The starting design is a nanobody that lays its CDR3 loop between the helices and strands of its target, liver fatty acid-binding protein from Cerambycidae. All structures and outcomes here are computed predictions, unverified by experiment.

Target: MVQIGGRFQLIRNERFWEHLAALGIPEERAKVVDATKPILEVRIEGKDVTISTILDDSTVSSNFILNEEVDEKIVLNILLKSTITFNENQLKITSRGPNGETGTRIYDFTDTGIIMTLVAEDPNVPTAKRYYQRI

Starting nanobody: QVQLQESGGGLVQAGGSLRLSCAASGSDINFPVMGWYRQAPGKLRELVAAITTGGVTNYADSVKGRFTISRDNAKNTVYLQMNSLKAEDTAVYYCNAALSYRVLRLQYWGQGTQVTVSS

In silico complex, binder last:
């Protein structure tokens, strides 16, 4: 039985800095981000899902309502339209930017942790995976 | 809402100068990359110049040495100084700001400002 939710430590990435660089982040910065080891916290209470990224003493959180499109606040006054769904052992976030940009974040819960898959709209942007272990 | 407002376009004689400005409003963030694109009738929109928050610049070969991009991070504004203008520089110039977040690359465009260089 796979427990959904909890706290998870990033262990390793696949193609993450390449994914970031293809999205336009300068390569040196992408590699710095790739080297970080944040903690991911997933909390599910009824229909409410909170996903938090914890690095050092900083926490960034997004709040979702299952199967409903919500405004996901990114920097200050820029919002994404995001929908989170849950099927089997997978949380999937589909997001739409203000100019019709799209992207998908997938969280597969396993017995030992989470495999996060990052998929951009542009097929030239490599799909990235991030591997988290339950703590 | 993020909005980009260009100004400074117009009609100028060949060899003359213009200075374009673009102010970003609706956010107090500094976009990692801001820049200028242009589109002449019947042609594709092309990059003219781009600048990062740290001041790193990139120019199209056709404008190097004649155009200078700069930015004022405190005013969230990017500038394009266009010197030694040629008829070939006639186009609509568009301000661009870009931000990458998660799996998305967000781009914002101004409405454009006409630059017309007469001989």
């Amino acid at each position: 039985m796979v427990q959904i939710g909890g706290r998870f430590q990033l262990i390793r990435n696949e193609r993450f800095w390449e994914h970031l660089a293809a999205l336009g982040i300068p390569e040196e910065r992408a590699k710095v981000v790739d080297a970080t080891k944040p903690i991911l916290e997933v909390r599910i209470e009824g229909k409410d899902v909170t996903i938090s990224t914890i690095l050092d003493d900083s926490t960034v959180s997004s709040n979702f309502i299952l199967n409903e499109e919500v405004d996901e606040k990114i920097v200050l006054n820029i919002l994404l339209k995001s929908t989170i769904t849950f099927n089997e052992n997978q949380l999937k976030i589909t997001s739409r930017g203000p100019n019709g940009e799209t992207g998908t974040r997938i969280y597969d819960f396993t017995d030992t942790g989470i495999i996060m898959t990052l998929v951009a709209e542009d097929p030239n942007v490599p799909t990235a995976k991030r591997y988290y272990q339950r703590i | 809402q993020v909005q980009l407002q260009e100004s400074g376009g117009g009609l100028v004689q060949a060899g003359g100068s213009l200075r374009l400005s673009c102010a970003a409003s609706g956010s107090d963030i500094n976009f990692p990359v801001m820049g200028w694109y242009r589109q002449a009738p019947g042609k594709l929109r092309e990059l003219v110049a781009a600048i990062t928050t740290g001041g790193v610049t990139n120019y199209a070969d056709s404008v190097k040495g004649r155009f200078t991009i700069s930015r004022d991070n405190a005013k969230n504004t990017v500038y394009l100084q266009m010197n030694s203008l040629k008829a070939e520089d006639t186009a609509v110039y568009y301000c661009n700001a870009a931000l990458s977040y998660r799996v998305l690359r967000l781009q914002y465009w101004g409405q454009g400002t006409q630059v017309t260089v007469s001989s």

Numbering is sequential along each chain. In CDR3, Ser100 and Arg105 rest on the target's helical Leu23, Val103 lies across its strands, and Tyr101, Leu104 and Leu106 gather around its Leu80.

Binder Arg102 forms a salt bridge with target Glu72 and lies against target Arg105. Tighter or looser binding after p.Arg102Gln? Tighter, by prediction, and this mutant becomes the running best. Gln102 hydrogen-bonds to target Arg105 and, through its backbone, to target His19. Exchanging charge repulsion for a hydrogen bond probably outweighs the lost salt bridge.

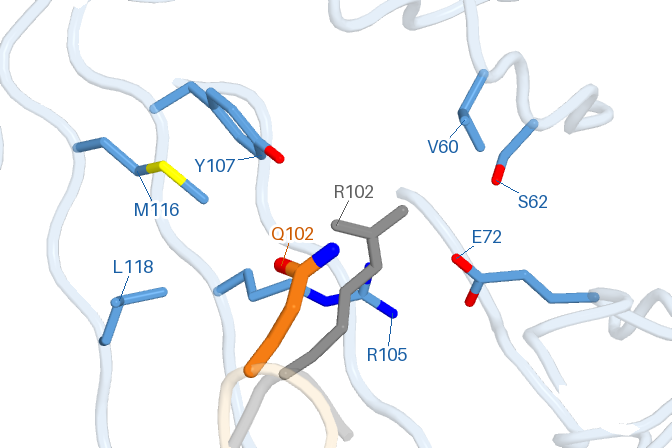
The p.Arg102Gln replacement, old side chain gray and new orange, with target Glu72 and Arg105 in blue. Only one of the repeated predictions is pictured each time, with dashes for its possible hydrogen bonds; the description keeps to bonds found in a majority of the models.

Binder Pro32, in CDR1, has no steady contact, while Gln102 holds target His19 and Arg105. Is binding impaired by p.Pro32Asp with p.Gln102Tyr? Yes, predicted binding is severely impaired. No reliable pose emerges. Tyrosine may be too bulky for glutamine's place, but the two effects cannot be separated here.

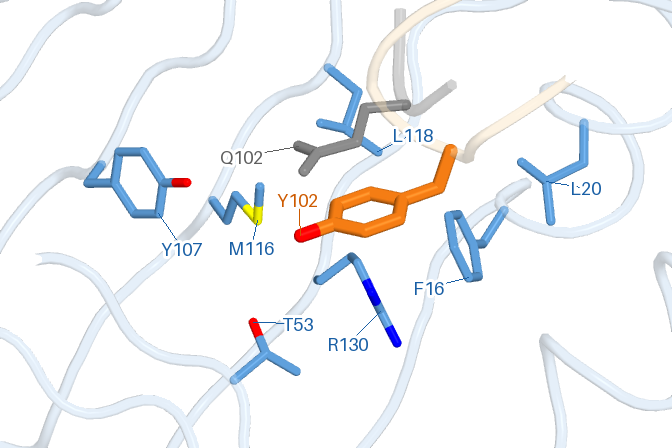
The p.Gln102Tyr replacement, overlaid on the earlier pose, with target Phe16, Leu20 and Leu118.

Binder Tyr101 hydrogen-bonds to target Glu72 and touches target Ile74 and Leu80. Does p.Tyr101Lys strengthen the nanobody's hold? No, modelled binding gets much weaker. The placement becomes uncertain, plausibly because lysine brings a positive charge onto a greasy patch near target Arg105.

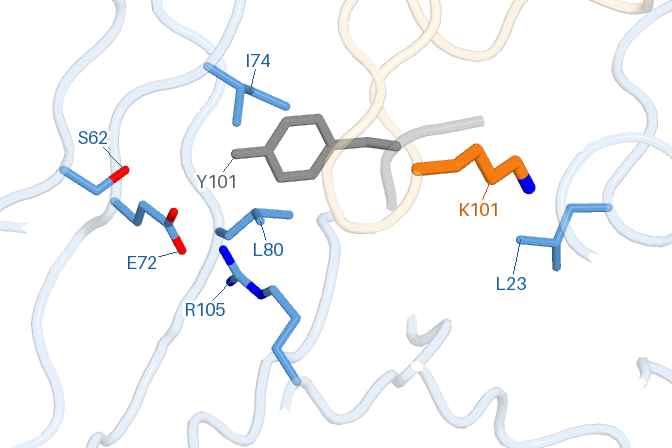
The p.Tyr101Lys replacement among target Glu72, Ile74, Leu80 and Arg105.

In CDR3, Leu99 touches target Val75 and Leu76, Val103 covers target Gly103 to Arg105 plus Leu118 and Val119, and Leu106 meets target Ile78, Pro98 and Glu101. CDR2's Thr53 has no steady partner. How would you describe the impact of p.Thr53Glu, p.Leu99Tyr, p.Val103Ser and p.Leu106Tyr? Strongly negative, the prediction says. The complex is poorly defined, so lost hydrophobic cover from serine is only one possible cause.

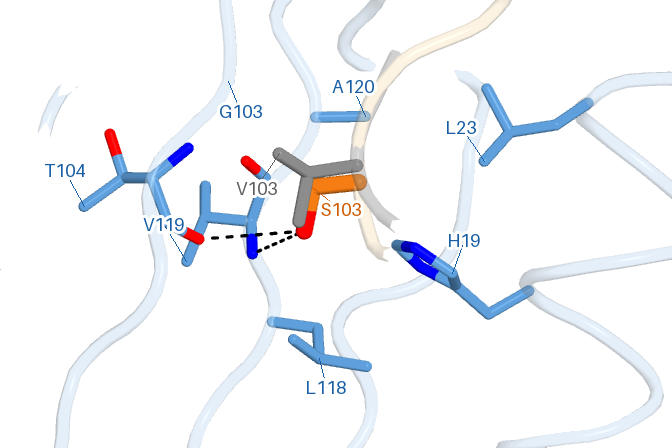
The p.Val103Ser replacement beside target Gly103, Thr104, Leu118 and Val119.

Binder Ser100 and Arg105 both hydrogen-bond to the backbone of target Leu23, while Ser27 and Thr52 graze target Leu76 and Pro26, respectively. Could you check whether p.Ser27Tyr, p.Thr52Trp, p.Ser100Tyr and p.Arg105Leu give the target a stronger partner? No, a far weaker one is predicted. It finds no settled position. Added bulk and lost hydrogen bonding at the helix could both contribute.

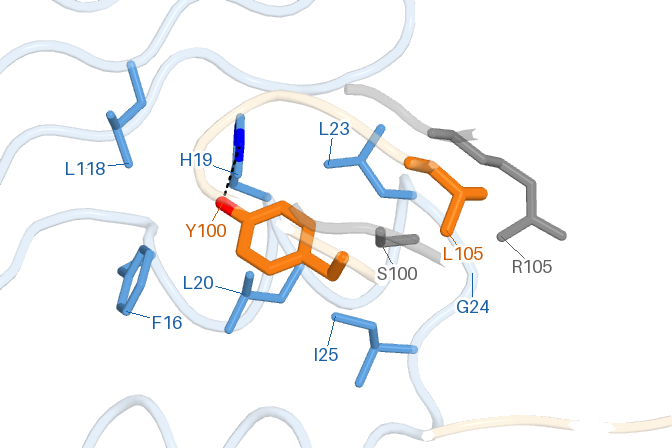
The p.Ser100Tyr and p.Arg105Leu replacements near target Leu23, Gly24 and Ile25.

Binder Phe31 leans on target Leu76, Ser100 on target Leu23 and Ile25, and Val103 on the strands, while Gln107's backbone bonds to target Asn99. Tighter or looser after p.Phe31Met, p.Ser100Asn, p.Val103His and p.Gln107Leu? Much looser, as computed. New contacts cannot be assigned, though the larger residues at binder positions 100 and 103 may crowd the loop.

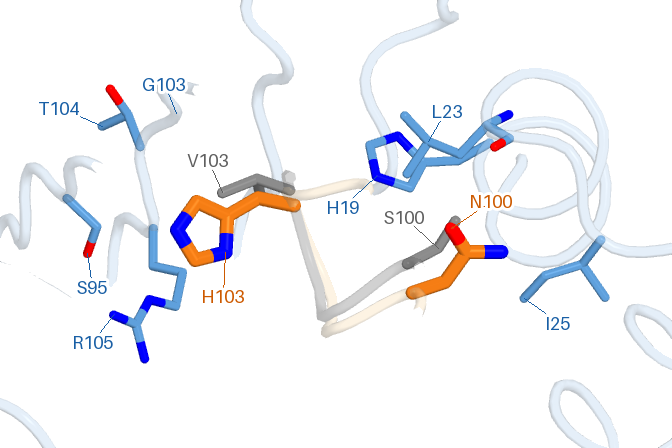
The p.Val103His and p.Ser100Asn replacements with target Leu23, Ile25, Gly103 and Thr104.

Binder Arg105 lies along target Leu23 and bonds to its backbone. Is binding impaired by p.Arg105Met alone? Yes, badly, in the prediction. No dependable arrangement remains. Methionine is long but has neither charge nor a side-chain hydrogen-bond donor, which suggests that arginine's polar tip matters.

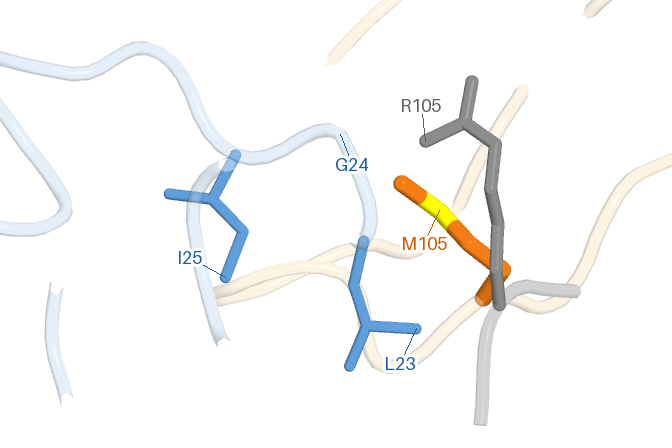
The p.Arg105Met replacement, set on the earlier pose, with target Leu23, Gly24 and Ile25.

Binder Gln102 bonds to target His19 and Arg105, and Leu104 nestles against target Leu80, Glu101 and Thr102. Do p.Gln102Phe and p.Leu104Val strengthen the hold? No, binding is expected to be far weaker. The pose changes: Phe102 takes over the area around target Leu80, while Val104 moves to target Phe16 and Leu20. The ring may be drawing the loop into a poorer fit.

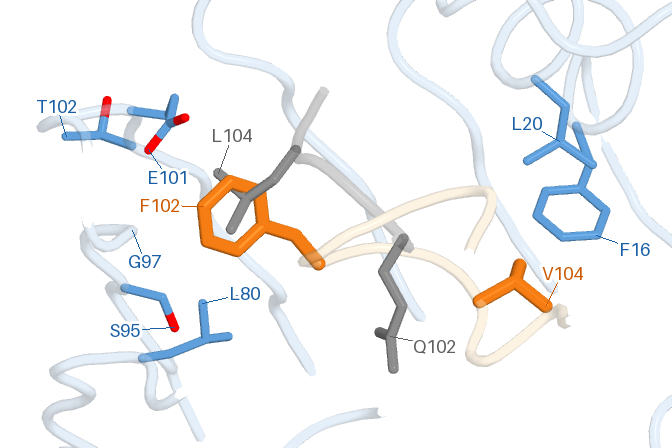
The p.Gln102Phe and p.Leu104Val replacements with target Phe16, Leu20, Leu80 and Glu101.

In CDR1, Ser27 and Asn30 skim target Leu76, and Asp28 hydrogen-bonds to target Asn77. CDR3's Leu99 covers target Val75 and Leu76. What is the impact of p.Ser27Gly, p.Asp28Glu, p.Asn30Pro and p.Leu99Tyr? Negative, according to the prediction. Tyr99 keeps leucine's partners and Gly27 still skims the target, but Glu28 loses the hydrogen bond, Pro30 has no steady contact, and binder Leu106 leaves target Pro98. These small losses probably add up.

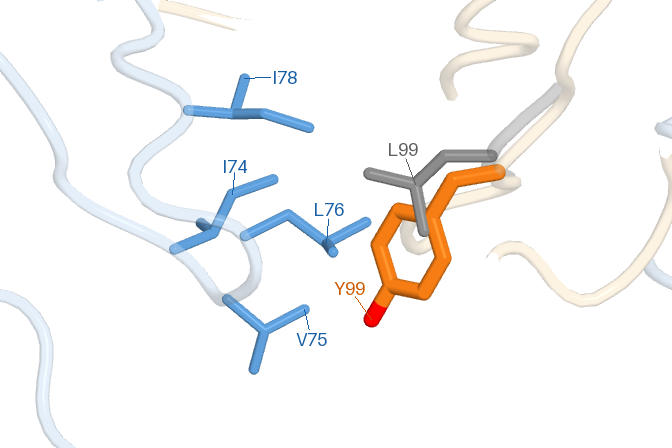
The p.Leu99Tyr replacement beside target Val75 and Leu76.

Binder Leu99, Tyr101 and Leu106 line the target's hydrophobic stretch from Ile74 to Leu80, and Ser100 bonds to target Leu23. Would p.Leu99Met, p.Ser100Tyr, p.Tyr101Phe and p.Leu106Arg make a stronger partner than the running best? No, a much weaker one, as modelled. It cannot be placed with confidence. A ring beside the helix or a charge beside target Ile78 could be responsible, but neither is tested alone.

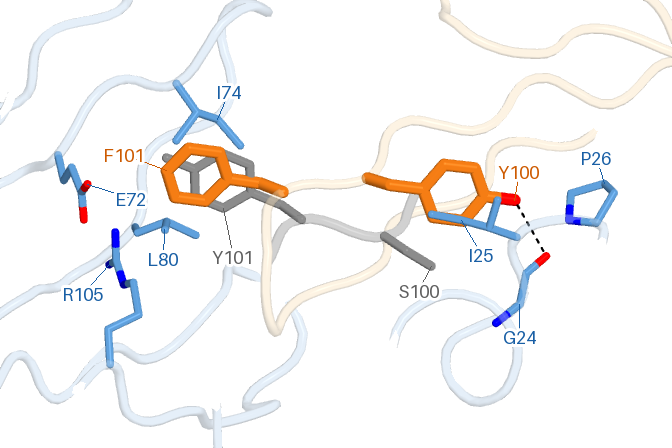
The p.Tyr101Phe and p.Ser100Tyr replacements with target Ile25, Glu72, Ile74 and Leu80.

Binder Phe31 and Leu99 both touch target Leu76, and Leu99 also reaches target Val75. Tighter or looser after p.Phe31Tyr with p.Leu99Ala? Far looser, by prediction. The docking is unresolved. A shorter side chain and a more polar ring may together cover this greasy edge poorly.

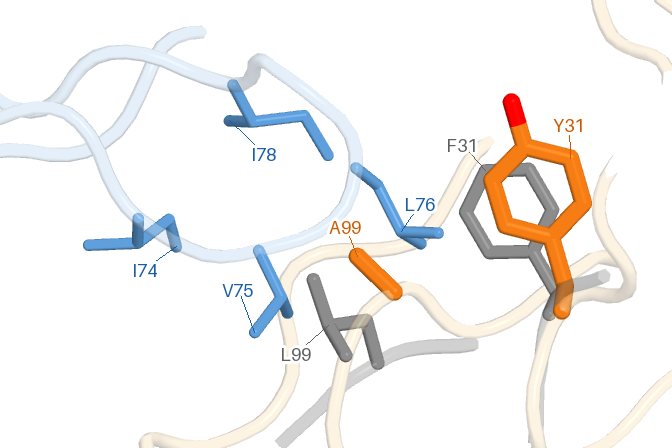
The p.Leu99Ala and p.Phe31Tyr replacements, overlaid on the earlier pose, near target Val75 and Leu76.

Binder Arg105 still donates its hydrogen bond to the backbone of target Leu23. Is binding impaired by p.Arg105Glu? Yes, computed binding suffers greatly. No trustworthy pose results. Glutamate, like methionine, lacks arginine's donors and positive charge, so one explanation may cover both mutants.

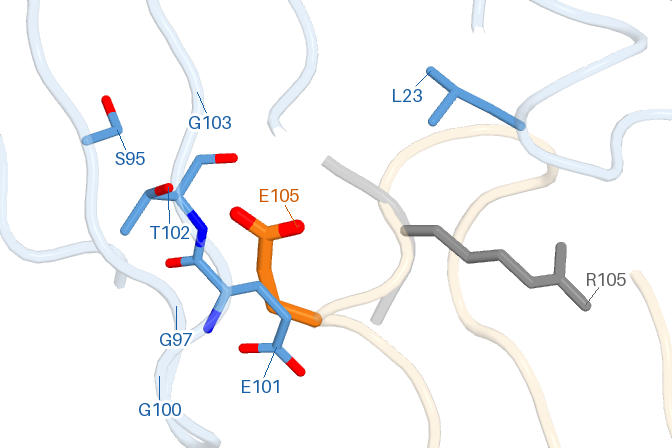
The p.Arg105Glu replacement, set on the earlier pose, with target Leu23 and Glu101.

Binder Phe31 contacts target Leu76, and Leu106 contacts target Ile78, Pro98 and Glu101. Do p.Phe31Ile and p.Leu106Val strengthen the hold? No, predicted binding gets weaker. Ile31 has no steady partner, and Val106 keeps target Ile78 and Pro98 but loses Glu101. Both remain hydrophobic, so shorter reach is the likely cost.

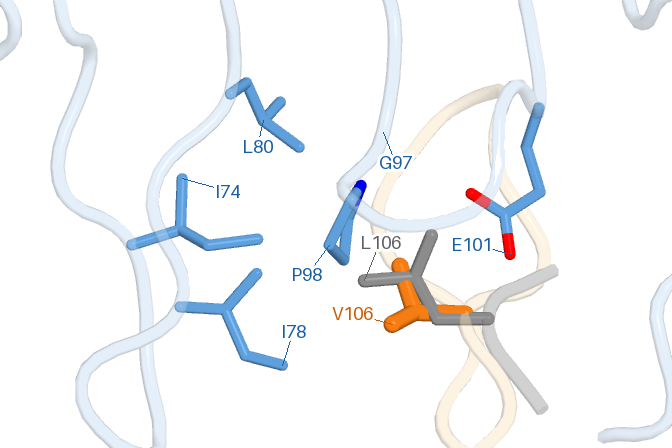
The p.Leu106Val replacement among target Ile78, Pro98 and Glu101.

Binder Pro32 lacks a steady contact, Ser100 bonds to target Leu23, Val103 covers the strands, and Tyr108 brushes target Ile78, Pro98 and Asn99. How would you describe the impact of p.Pro32Asp, p.Ser100Gly, p.Val103Pro and p.Tyr108Trp? Positive, the prediction says, and all four join Gln102 in the running best.

Asp32 touches target Ile25 and forms a salt bridge with target Arg29, Trp108 settles onto target Ile78 and Pro98, and Pro103 keeps valine's partners. Gly100 gives up serine's hydrogen bond. Binder Gln102 shifts from target His19 and Arg105 toward Phe16 and Leu20, binder Val33 gains target Gly24, and binder Leu106 loses target Pro98. Glycine and proline may favor a better loop shape while tryptophan adds surface, though no single replacement can take the credit. Asp32's presence here hints that Tyr102 was the trouble in their earlier pairing.

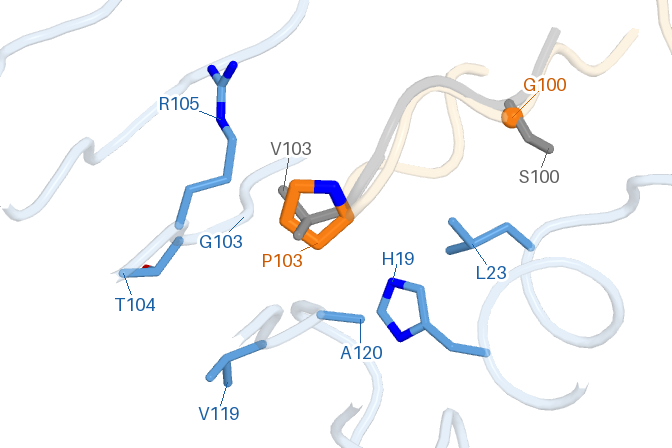
The p.Val103Pro and p.Ser100Gly replacements with target Leu23, Gly103, Thr104 and Val119.

In CDR3, Ala98 has no steady contact, and Tyr101 now rests on target Ile74 and Leu80. Could you check whether p.Ala98Ile with p.Tyr101Val gives the target a stronger partner? Yes, a stronger one is predicted, and both enter the running best. Val101 keeps only target Ile74, and Ile98 lightly meets target Leu23 and Gly24. Binder Arg105 gains a hydrogen bond to target Ala22's backbone and a salt bridge with target Asp122, and binder Leu106 regains target Pro98. Binder Asp32 loses its salt bridge, and Gln102 its contact with target Leu118. The benefit may therefore be indirect, arising as the loop resettles. Unlike lysine, valine also keeps position 101 hydrophobic.

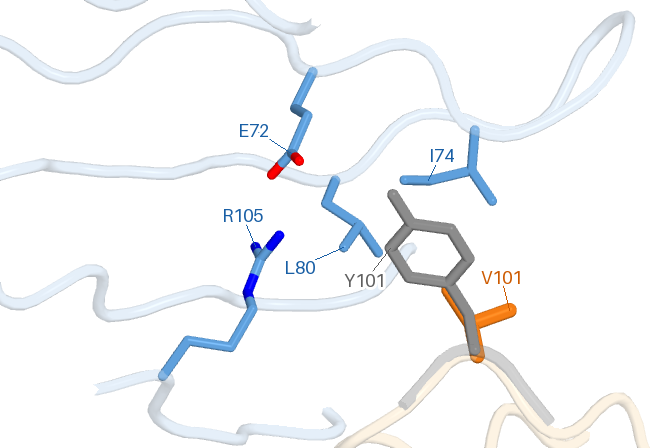
The p.Tyr101Val replacement beside target Glu72, Ile74 and Leu80.

Binder Gly26 bonds through its backbone to target Asn77, Asp32 lies along target Gly24 to Pro26, Thr52 touches that same proline, and Leu99 just reaches target Ile78. Tighter or looser after p.Gly26Ser, p.Asp32Phe, p.Thr52Ala and p.Leu99Asp? Much looser, as modelled, so the running best stands. There is no clear pose to explain why, though aspartate near the target's hydrophobic edge is one suspect.

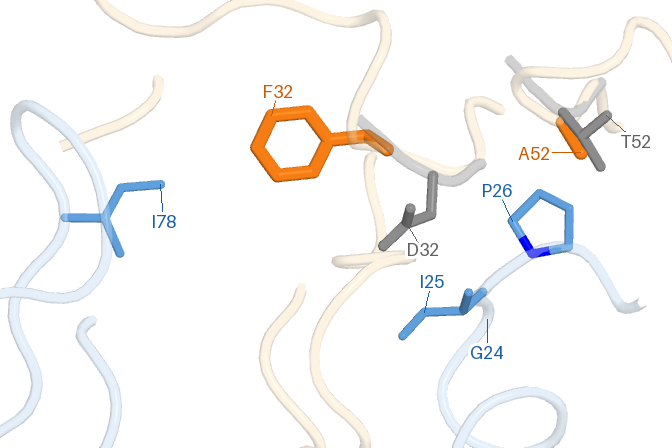
The p.Asp32Phe and p.Thr52Ala replacements, overlaid on the earlier pose, with target Gly24, Ile25 and Pro26.

The best design overall carries p.Pro32Asp, p.Ala98Ile, p.Ser100Gly, p.Tyr101Val, p.Arg102Gln, p.Val103Pro and p.Tyr108Trp. Its interface is confidently modelled, and it is predicted to bind far better than the start.

Final nanobody: QVQLQESGGGLVQAGGSLRLSCAASGSDINFDVMGWYRQAPGKLRELVAAITTGGVTNYADSVKGRFTISRDNAKNTVYLQMNSLKAEDTAVYYCNAILGVQPLRLQWWGQGTQVTVSS

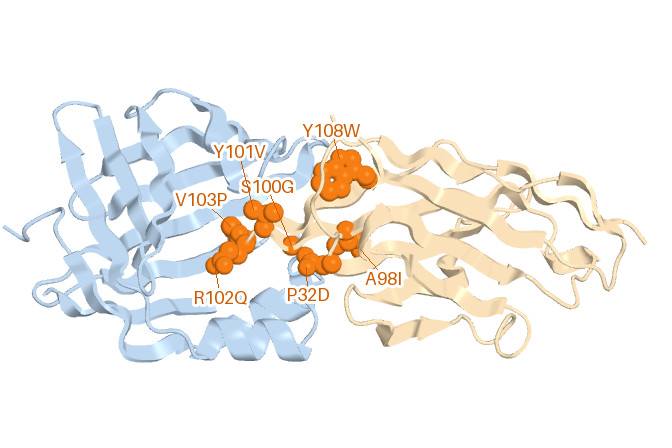
The whole final complex, target pale blue and binder pale orange, with side chains that differ from the start as orange spheres.

Against this target, the predictions favor an interface carried by CDR3. Hydrophobic side chains suit the strands: Val101 on target Ile74, Pro103 by target Leu118 and Val119, Leu104 and Leu106 around target Leu80, and Trp108 on target Ile78 and Pro98. On the helix side, they favor neutral glutamine at binder position 102, a very small residue at 100, and arginine at 105, which reaches both the helix backbone and target Asp122. Binder Gln107 adds backbone hydrogen bonds to target Asn99 and Glu101, while CDR1 supports the rim around target Ile25 and Leu76.

The clearest things to avoid are positive charge at binder positions 101 and 102, and giving up the arginine at 105. Less certainly, because those replacements come in groups, the predictions also disfavor bulk at 100, aromatic rings at 102, polar side chains at 103, and shortening the hydrophobic residues at 31, 99, 104 and 106.